Client: The target is an L,D-TPase catalytic domain-containing protein from Verrucomicrobiota, possibly just one domain of it, and the binder is a 65-residue minibinder.

Target sequence: MIDAALQKLRETCNRLDIRPTPNVILVSTADQRAAVLQNGPNYAPAELFTISTSRFGIGQKQGSRKTPTGLHRIAEKFGDDLPSGAIFKGRKVIGQITPKNPNAEIAHRILWLDGLEDGLNKGGNVDSHDRYIYIHGIGDESTLGQPASQGCIHMAAHDLIPLCDKLSVGSLVLIGQFQLPHRAALD

Starting design: MATDEDFERFMVEAYRLRKLGTPAARRAILRIVRDFERQHGEGQLVELANRETGEFEELIEEAAR

How does this design sit on the target?

Consultant: All structures and binding effects here are computed, not measured. The binder's helix 1 forms one side of the interface. Its D4 and K19 make salt bridges with the target's R65 and D130, while E8, M11 and Y15 lie along the target loop from Q62 to S64. The binder's R18 hydrogen bonds to target Y132, and L48 in helix 3 makes a backbone hydrogen bond with target R65.

In the binder loop that follows, N50 hydrogen bonds to the backbone of target Q150, R51 pairs with target E105, and E52 reaches the target's H136 and H154. Binder residues T53, E55 and E58 gather around target Y132, with E58 also bridging to target R91. Each variant is compared with the reference, the best design up to that point.

Client: What does T53W do in the binder's loop?

Consultant: It is disfavored by the calculation. Threonine rests against the target's Y132, but with tryptophan the binder has no reliable placement. The large indole may not fit where a small side chain sits.

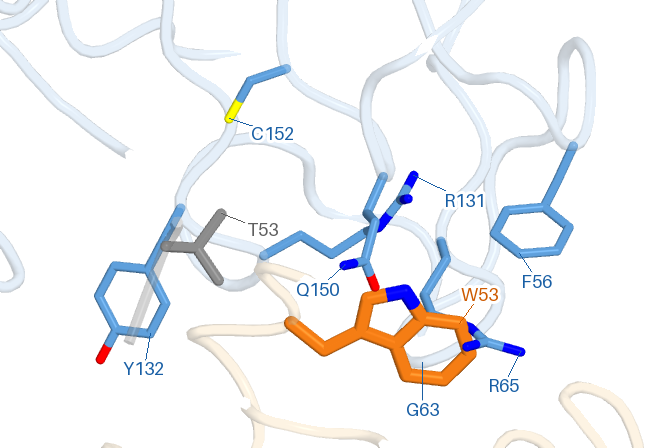
T53W overlaid on the earlier pose near target R65, Y132 and Q150, with the old side chain gray, the new one orange and target residues blue. Only one of the repeated predictions is pictured each time, with dashes for its possible hydrogen bonds; the text goes by what most predictions agree on, which may be fewer bonds.

Client: And E58V, in helix 4?

Consultant: The calculation is essentially indifferent, so the reference stays. Valine gives up glutamate's salt bridge with target R91 and its contact with Y132, and finds no lasting partner. The bridge from binder K19 to target D130 also goes. The contacts don't explain why these losses cost so little.

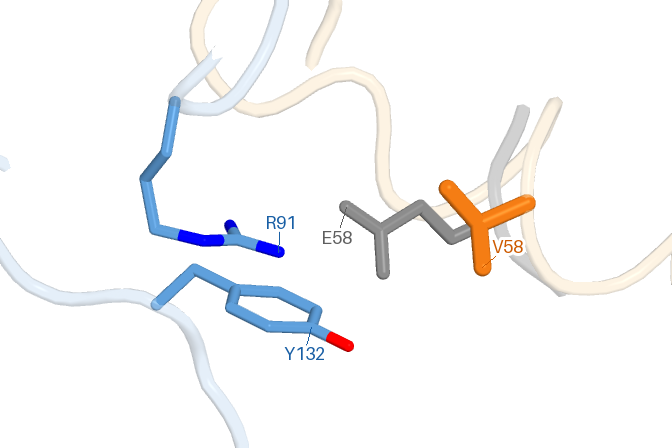
E58V with target R91 and Y132.

Client: How about D4R, near the start of helix 1?

Consultant: The calculation disfavors it. Aspartate pairs with the target's R65, whereas the arginine variant cannot be placed with confidence. Reversing the charge probably turns an attraction into a repulsion.

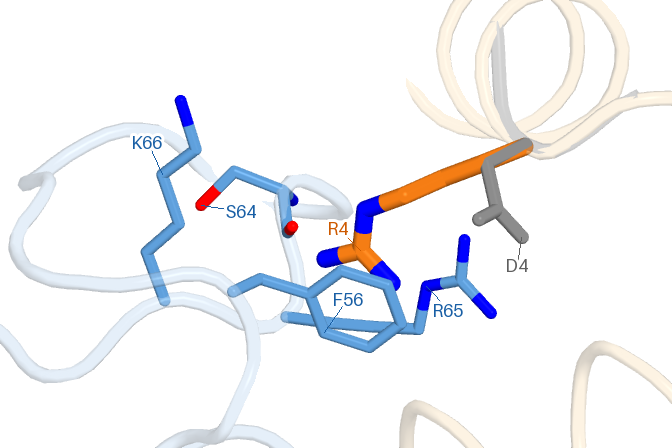
D4R overlaid on the earlier pose, beside target S64, R65 and K66.

Client: What about K19I, farther along that helix?

Consultant: This change is disfavored. Lysine offers a positive charge to target D130, and with isoleucine the predicted pose becomes uncertain. A short hydrocarbon seems a poor neighbor for that carboxylate, though the missing bridge may not be the whole story, since E58V loses it without a clear penalty.

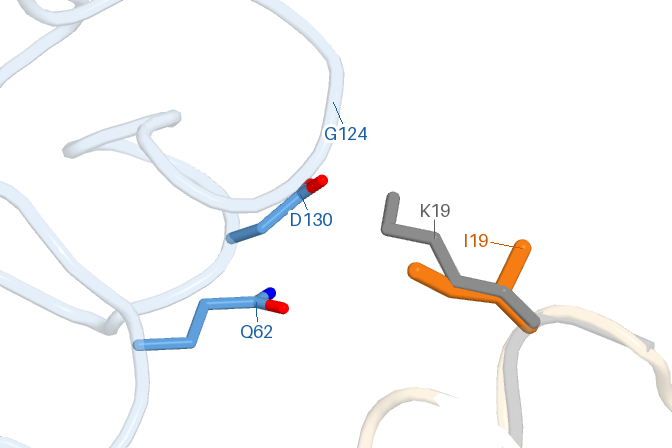
K19I overlaid on the earlier pose, near target Q62, G124 and D130.

Client: How does E52V fare in the loop?

Consultant: It is disfavored relative to the reference. Glutamate lies against target I106 and hydrogen bonds to H136 and H154. Valine has neither the reach nor the oxygen atoms for those bonds, which likely explains why no dependable binding mode emerges.

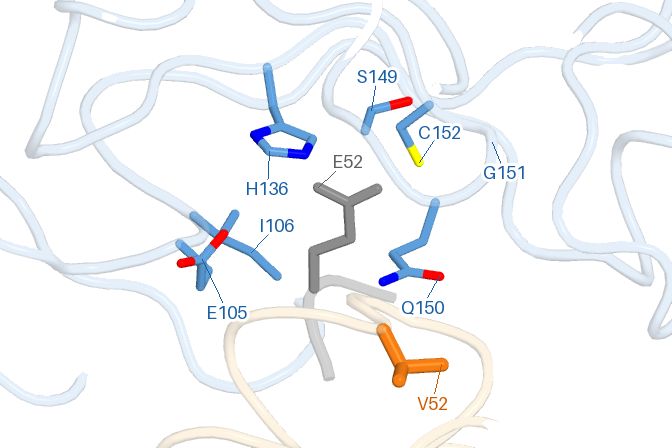
E52V among target I106, H136, Q150 and C152.

Client: What happens with E8L in helix 1?

Consultant: The calculation disfavors the leucine. Glutamate touches target S64, and after the change the binder's position is unresolved. This polar loop may suit a polar partner, but the original contact says little about the cause.

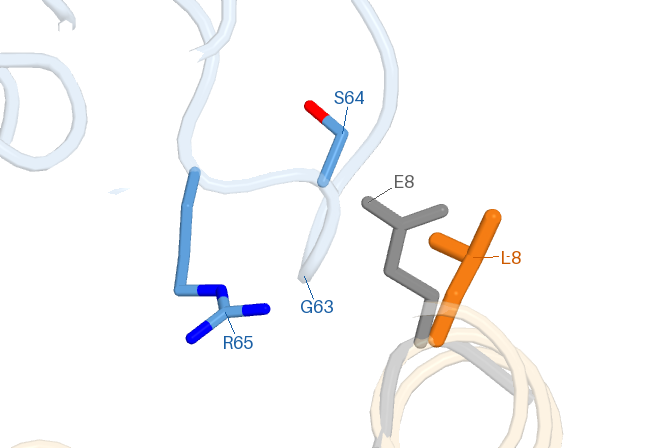
E8L overlaid on the earlier pose, next to target G63, S64 and R65.

Client: And Y15N, on the same helix?

Consultant: Y15N is favored by the calculation and becomes the reference. Asparagine keeps the contact that tyrosine has with target Q62. Elsewhere, binder R18 gains a salt bridge with target D130, and binder E55 gains a hydrogen bond to Q62. Removing the bulky ring may let these neighbors settle closer to their partners.

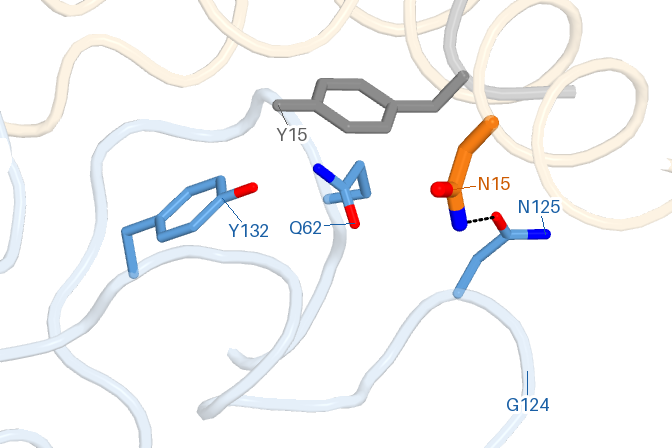
Y15N with target Q62, G124, N125 and Y132.

Client: With N15 in place, what does R51P do in the loop?

Consultant: The calculation favors it, so the reference now carries Y15N+R51P. Arginine's salt bridge with target E105 gives way to simple contact between proline and that residue. Losing a bridge doesn't explain a gain. Proline restricts the backbone, however, and may hold the loop in a shape that presents binder E52 and T53 well.

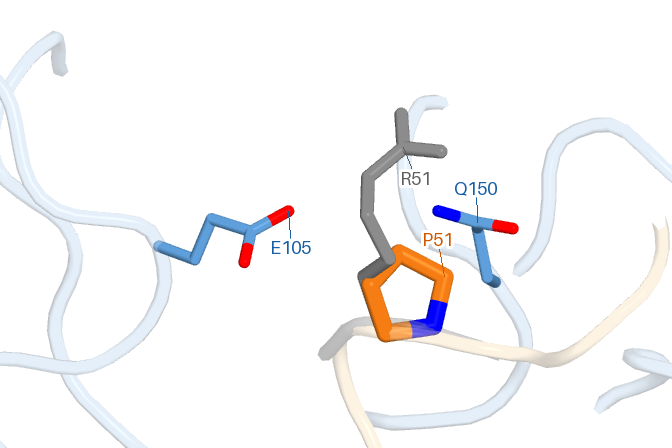
R51P beside target E105 and Q150.

Client: What comes of E55D, in helix 4?

Consultant: It is favored and is carried forward, making the reference Y15N+R51P+E55D. Aspartate, like glutamate, hydrogen bonds to target Q62 and lies against Y132. The differences show up in helix 1, where E8 leaves target K61 for a hydrogen bond with N125 and V12 meets target G124. Meanwhile binder M11 loses touch with target G63, and N15 loses a hydrogen bond to Q62. The shorter acid may keep its contacts while seating the binder a little differently.

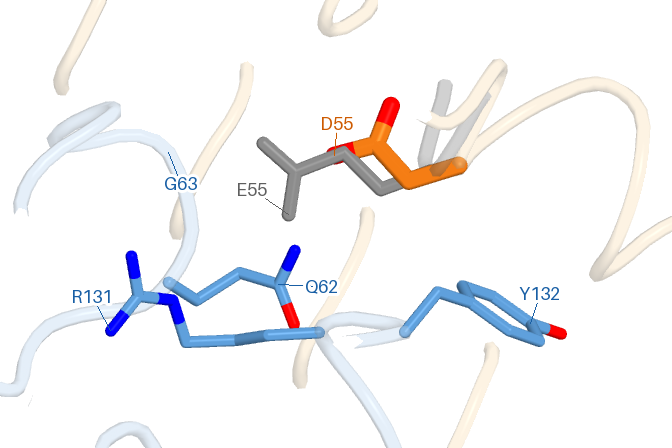
E55D with target Q62, G63, R131 and Y132.

Client: How about L59Y, also in helix 4?

Consultant: That one is strongly disfavored. Residue 59 hydrogen bonds to target Y132 through the backbone, which tyrosine could in principle also do, yet the variant has no trustworthy pose. The larger ring may disturb the local packing that positions this backbone.

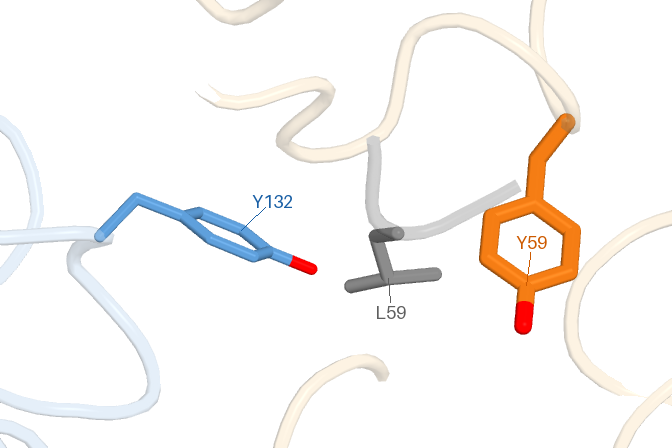
L59Y overlaid on the earlier pose, beside target Y132.

Client: Back in the loop, what about T53D?

Consultant: The calculation disfavors it heavily. Threonine's contact with target Y132 gives way to an uncertain placement of the whole binder. Aspartate is small, so bulk cannot be the only problem at this position. It lacks threonine's methyl group and adds a charge near the binder's acidic E52 and D55, either of which could hurt.

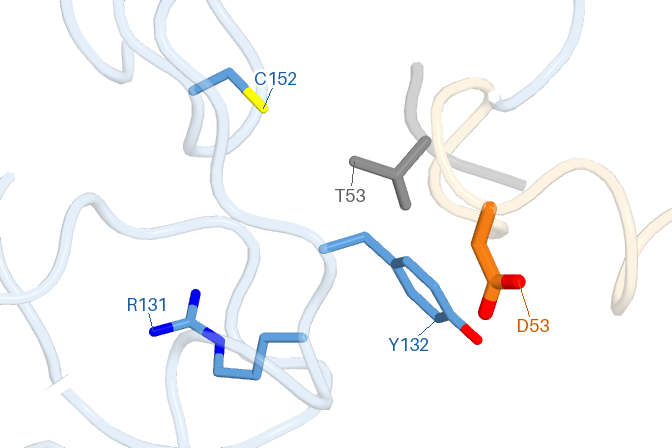
T53D near target R131, Y132 and C152.

Client: What does L48A do in helix 3?

Consultant: It is disfavored. Leucine only grazes target R65 in the reference, and alanine has no persistent target contact. The neighboring A49 loses its backbone hydrogen bond to R65. Binder N15 gains hydrogen bonds to target Q62 and the G124 backbone, and R18 nestles against target D130, but these evidently don't compensate. Leucine may matter mainly by supporting the start of the loop.

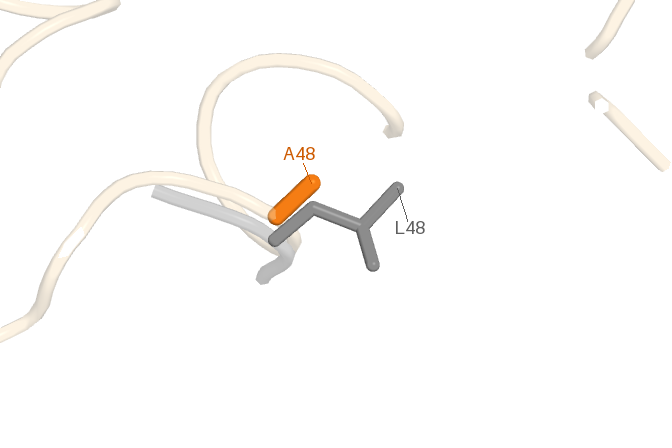
L48A, with no target residue close enough to be drawn.

Client: And L48I at the same position?

Consultant: The calculation disfavors isoleucine by a wide margin. It makes a backbone hydrogen bond with target R65, but binder P51 loses contact with that arginine, and binder L59 loses its backbone bond to target Y132. Together with the alanine result, this suggests that leucine's particular shape helps position the loop and helix 4. Isoleucine is equally large but branches closer to the backbone.

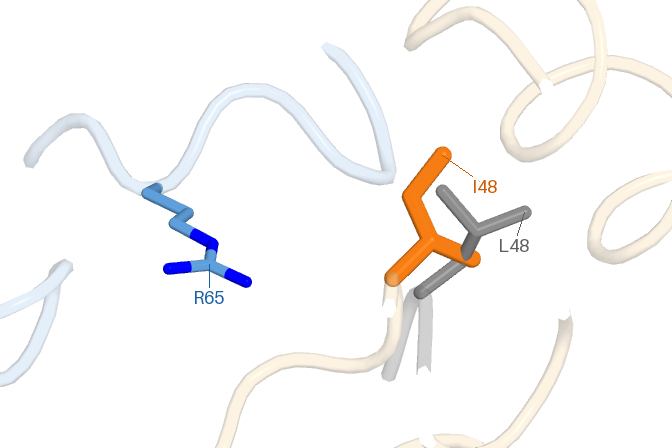
L48I beside target R65.

Client: How does E58F fare in helix 4?

Consultant: It is sharply disfavored. Glutamate fits against target G90 and Y132 and bridges to R91, while phenylalanine leaves the complex without a well-defined arrangement. Valine drops that bridge at little cost, so crowding by the ring is the likelier cause, although the valine comparison involves an earlier reference.

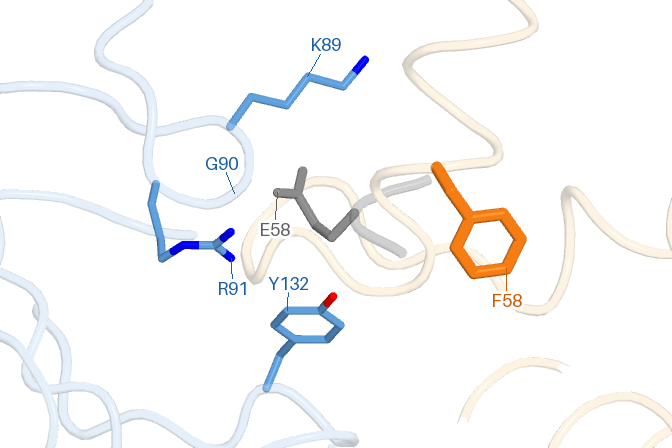
E58F overlaid on the earlier pose, among target K89, G90, R91 and Y132.

Client: What about N15R in helix 1?

Consultant: The calculation strongly disfavors it. Asparagine sits against target D130 in this reference. Arginine might seem a natural partner for that acid, but no convincing pose results. Since asparagine also outperforms tyrosine, the site probably prefers a compact side chain. Binder R18 and K19 already supply positive charge to D130.

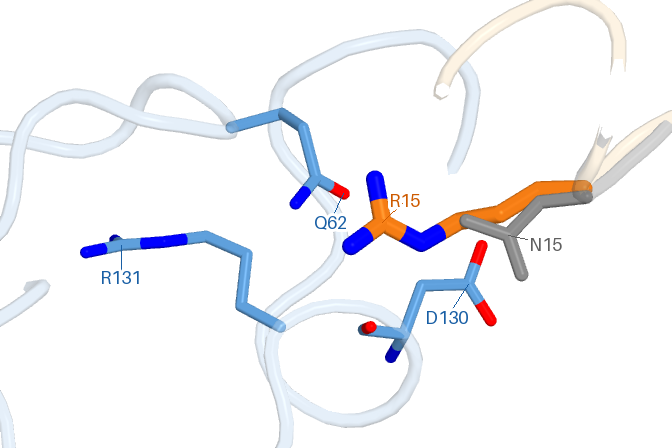
N15R overlaid on the earlier pose, near target Q62, D130 and R131.

Client: And E62L, toward the end of helix 4?

Consultant: E62L is disfavored. Glutamate forms a salt bridge with target R91, and leucine finds no regular partner. Binder N15 gains a hydrogen bond to target Q62, but other contacts disappear: binder P51 with target R65, binder E58 with target G90, and the backbone bond from binder L59 to target Y132. The bridge may help hold this end of the helix in place.

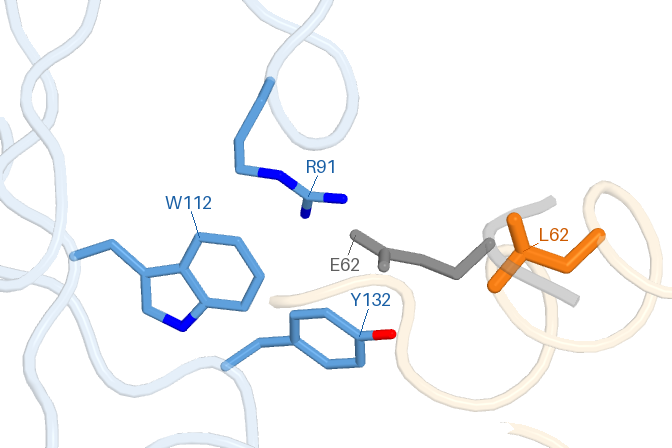
E62L with target R91, W112 and Y132.

Client: What does T53Y do in the loop?

Consultant: It is heavily disfavored by the calculation. Threonine leans on target Y132, and with tyrosine the binder's placement is no longer clear. Tryptophan, aspartate and tyrosine all fare worse here, which suggests a need for something both small and uncharged.

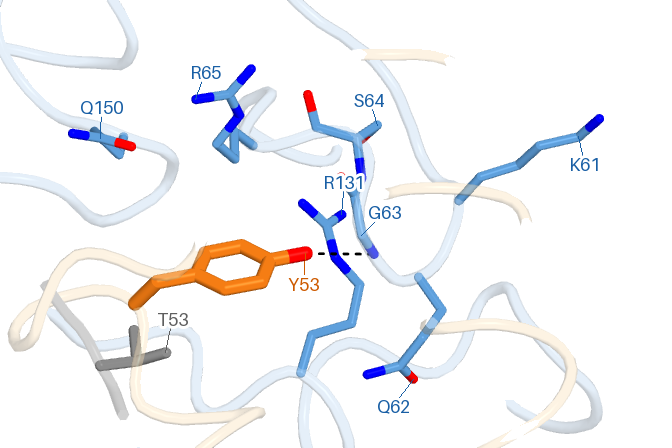
T53Y near target Q62, R65, R131 and Q150.

Client: How about E61P in helix 4?

Consultant: The calculation disfavors this change strongly. Glutamate pairs with target K92, and the proline variant yields no credible pose. Proline removes the charge and also lacks the backbone NH that a helix uses for hydrogen bonding. Either could contribute, and this variant cannot separate them.

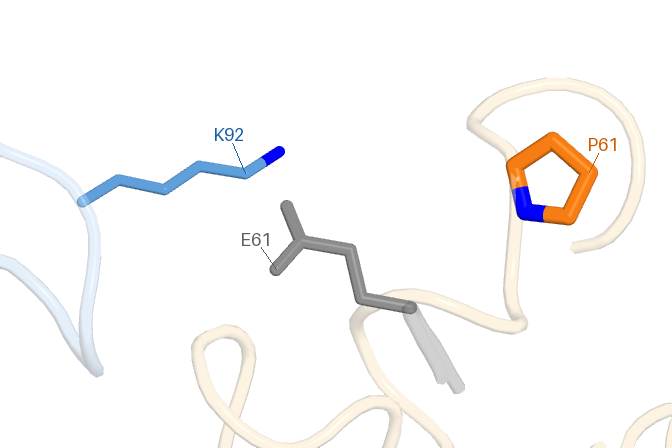
E61P overlaid on the earlier pose, beside target K92.

Client: Which design comes out best overall?

Consultant: It is Y15N+R51P+E55D, which the calculation strongly favors over the start and models with a confident interface.

Final design: MATDEDFERFMVEANRLRKLGTPAARRAILRIVRDFERQHGEGQLVELANPETGDFEELIEEAAR

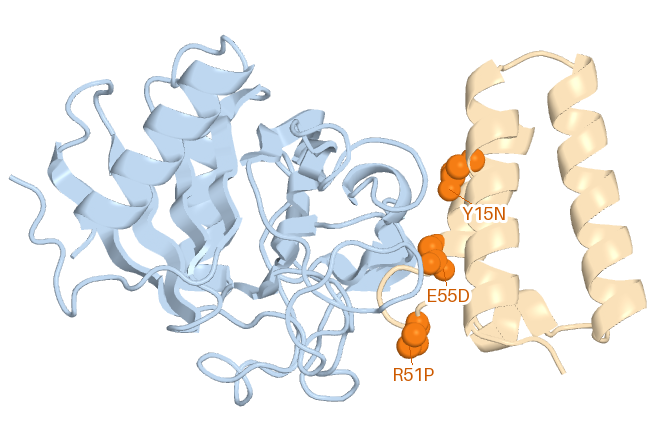
The whole final complex, with the target pale blue, the binder pale orange and side chains that differ from the start shown as orange spheres.

Client: So what does this target want from a binder?

Consultant: The predictions favor a compact, largely polar fit. In the binder's loop, that means proline at 51 against target R65 and Q150, and glutamate at 52 hydrogen bonding to the target's H136, H154 and Q150 backbone. Around target Y132, they favor small, neutral T53, the short acid D55, which also bonds to target Q62, and L59 with its backbone hydrogen bond. Leucine is preferred at 48, apparently as a support for the loop.

In helix 1, they favor a compact asparagine at 15, with basic R18 and K19 facing target D130, and E8, which hydrogen bonds to target N125. D4 is preferred to arginine, though it has no steady contact in the final model. In helix 4, acidic E61 and E62 complement the target's K92 and R91. E58 also pairs with R91, but its charge looks more dispensable.

The predictions argue against bulky side chains at binder positions 15, 53, 58 and 59, aspartate at 53, proline at 61, and the hydrophobic replacements tried at 8, 19, 52 and 62. They also caution against judging a change by its own contacts alone: the favored changes here add no new bond of their own, and seem to work through how the rest of the binder sits.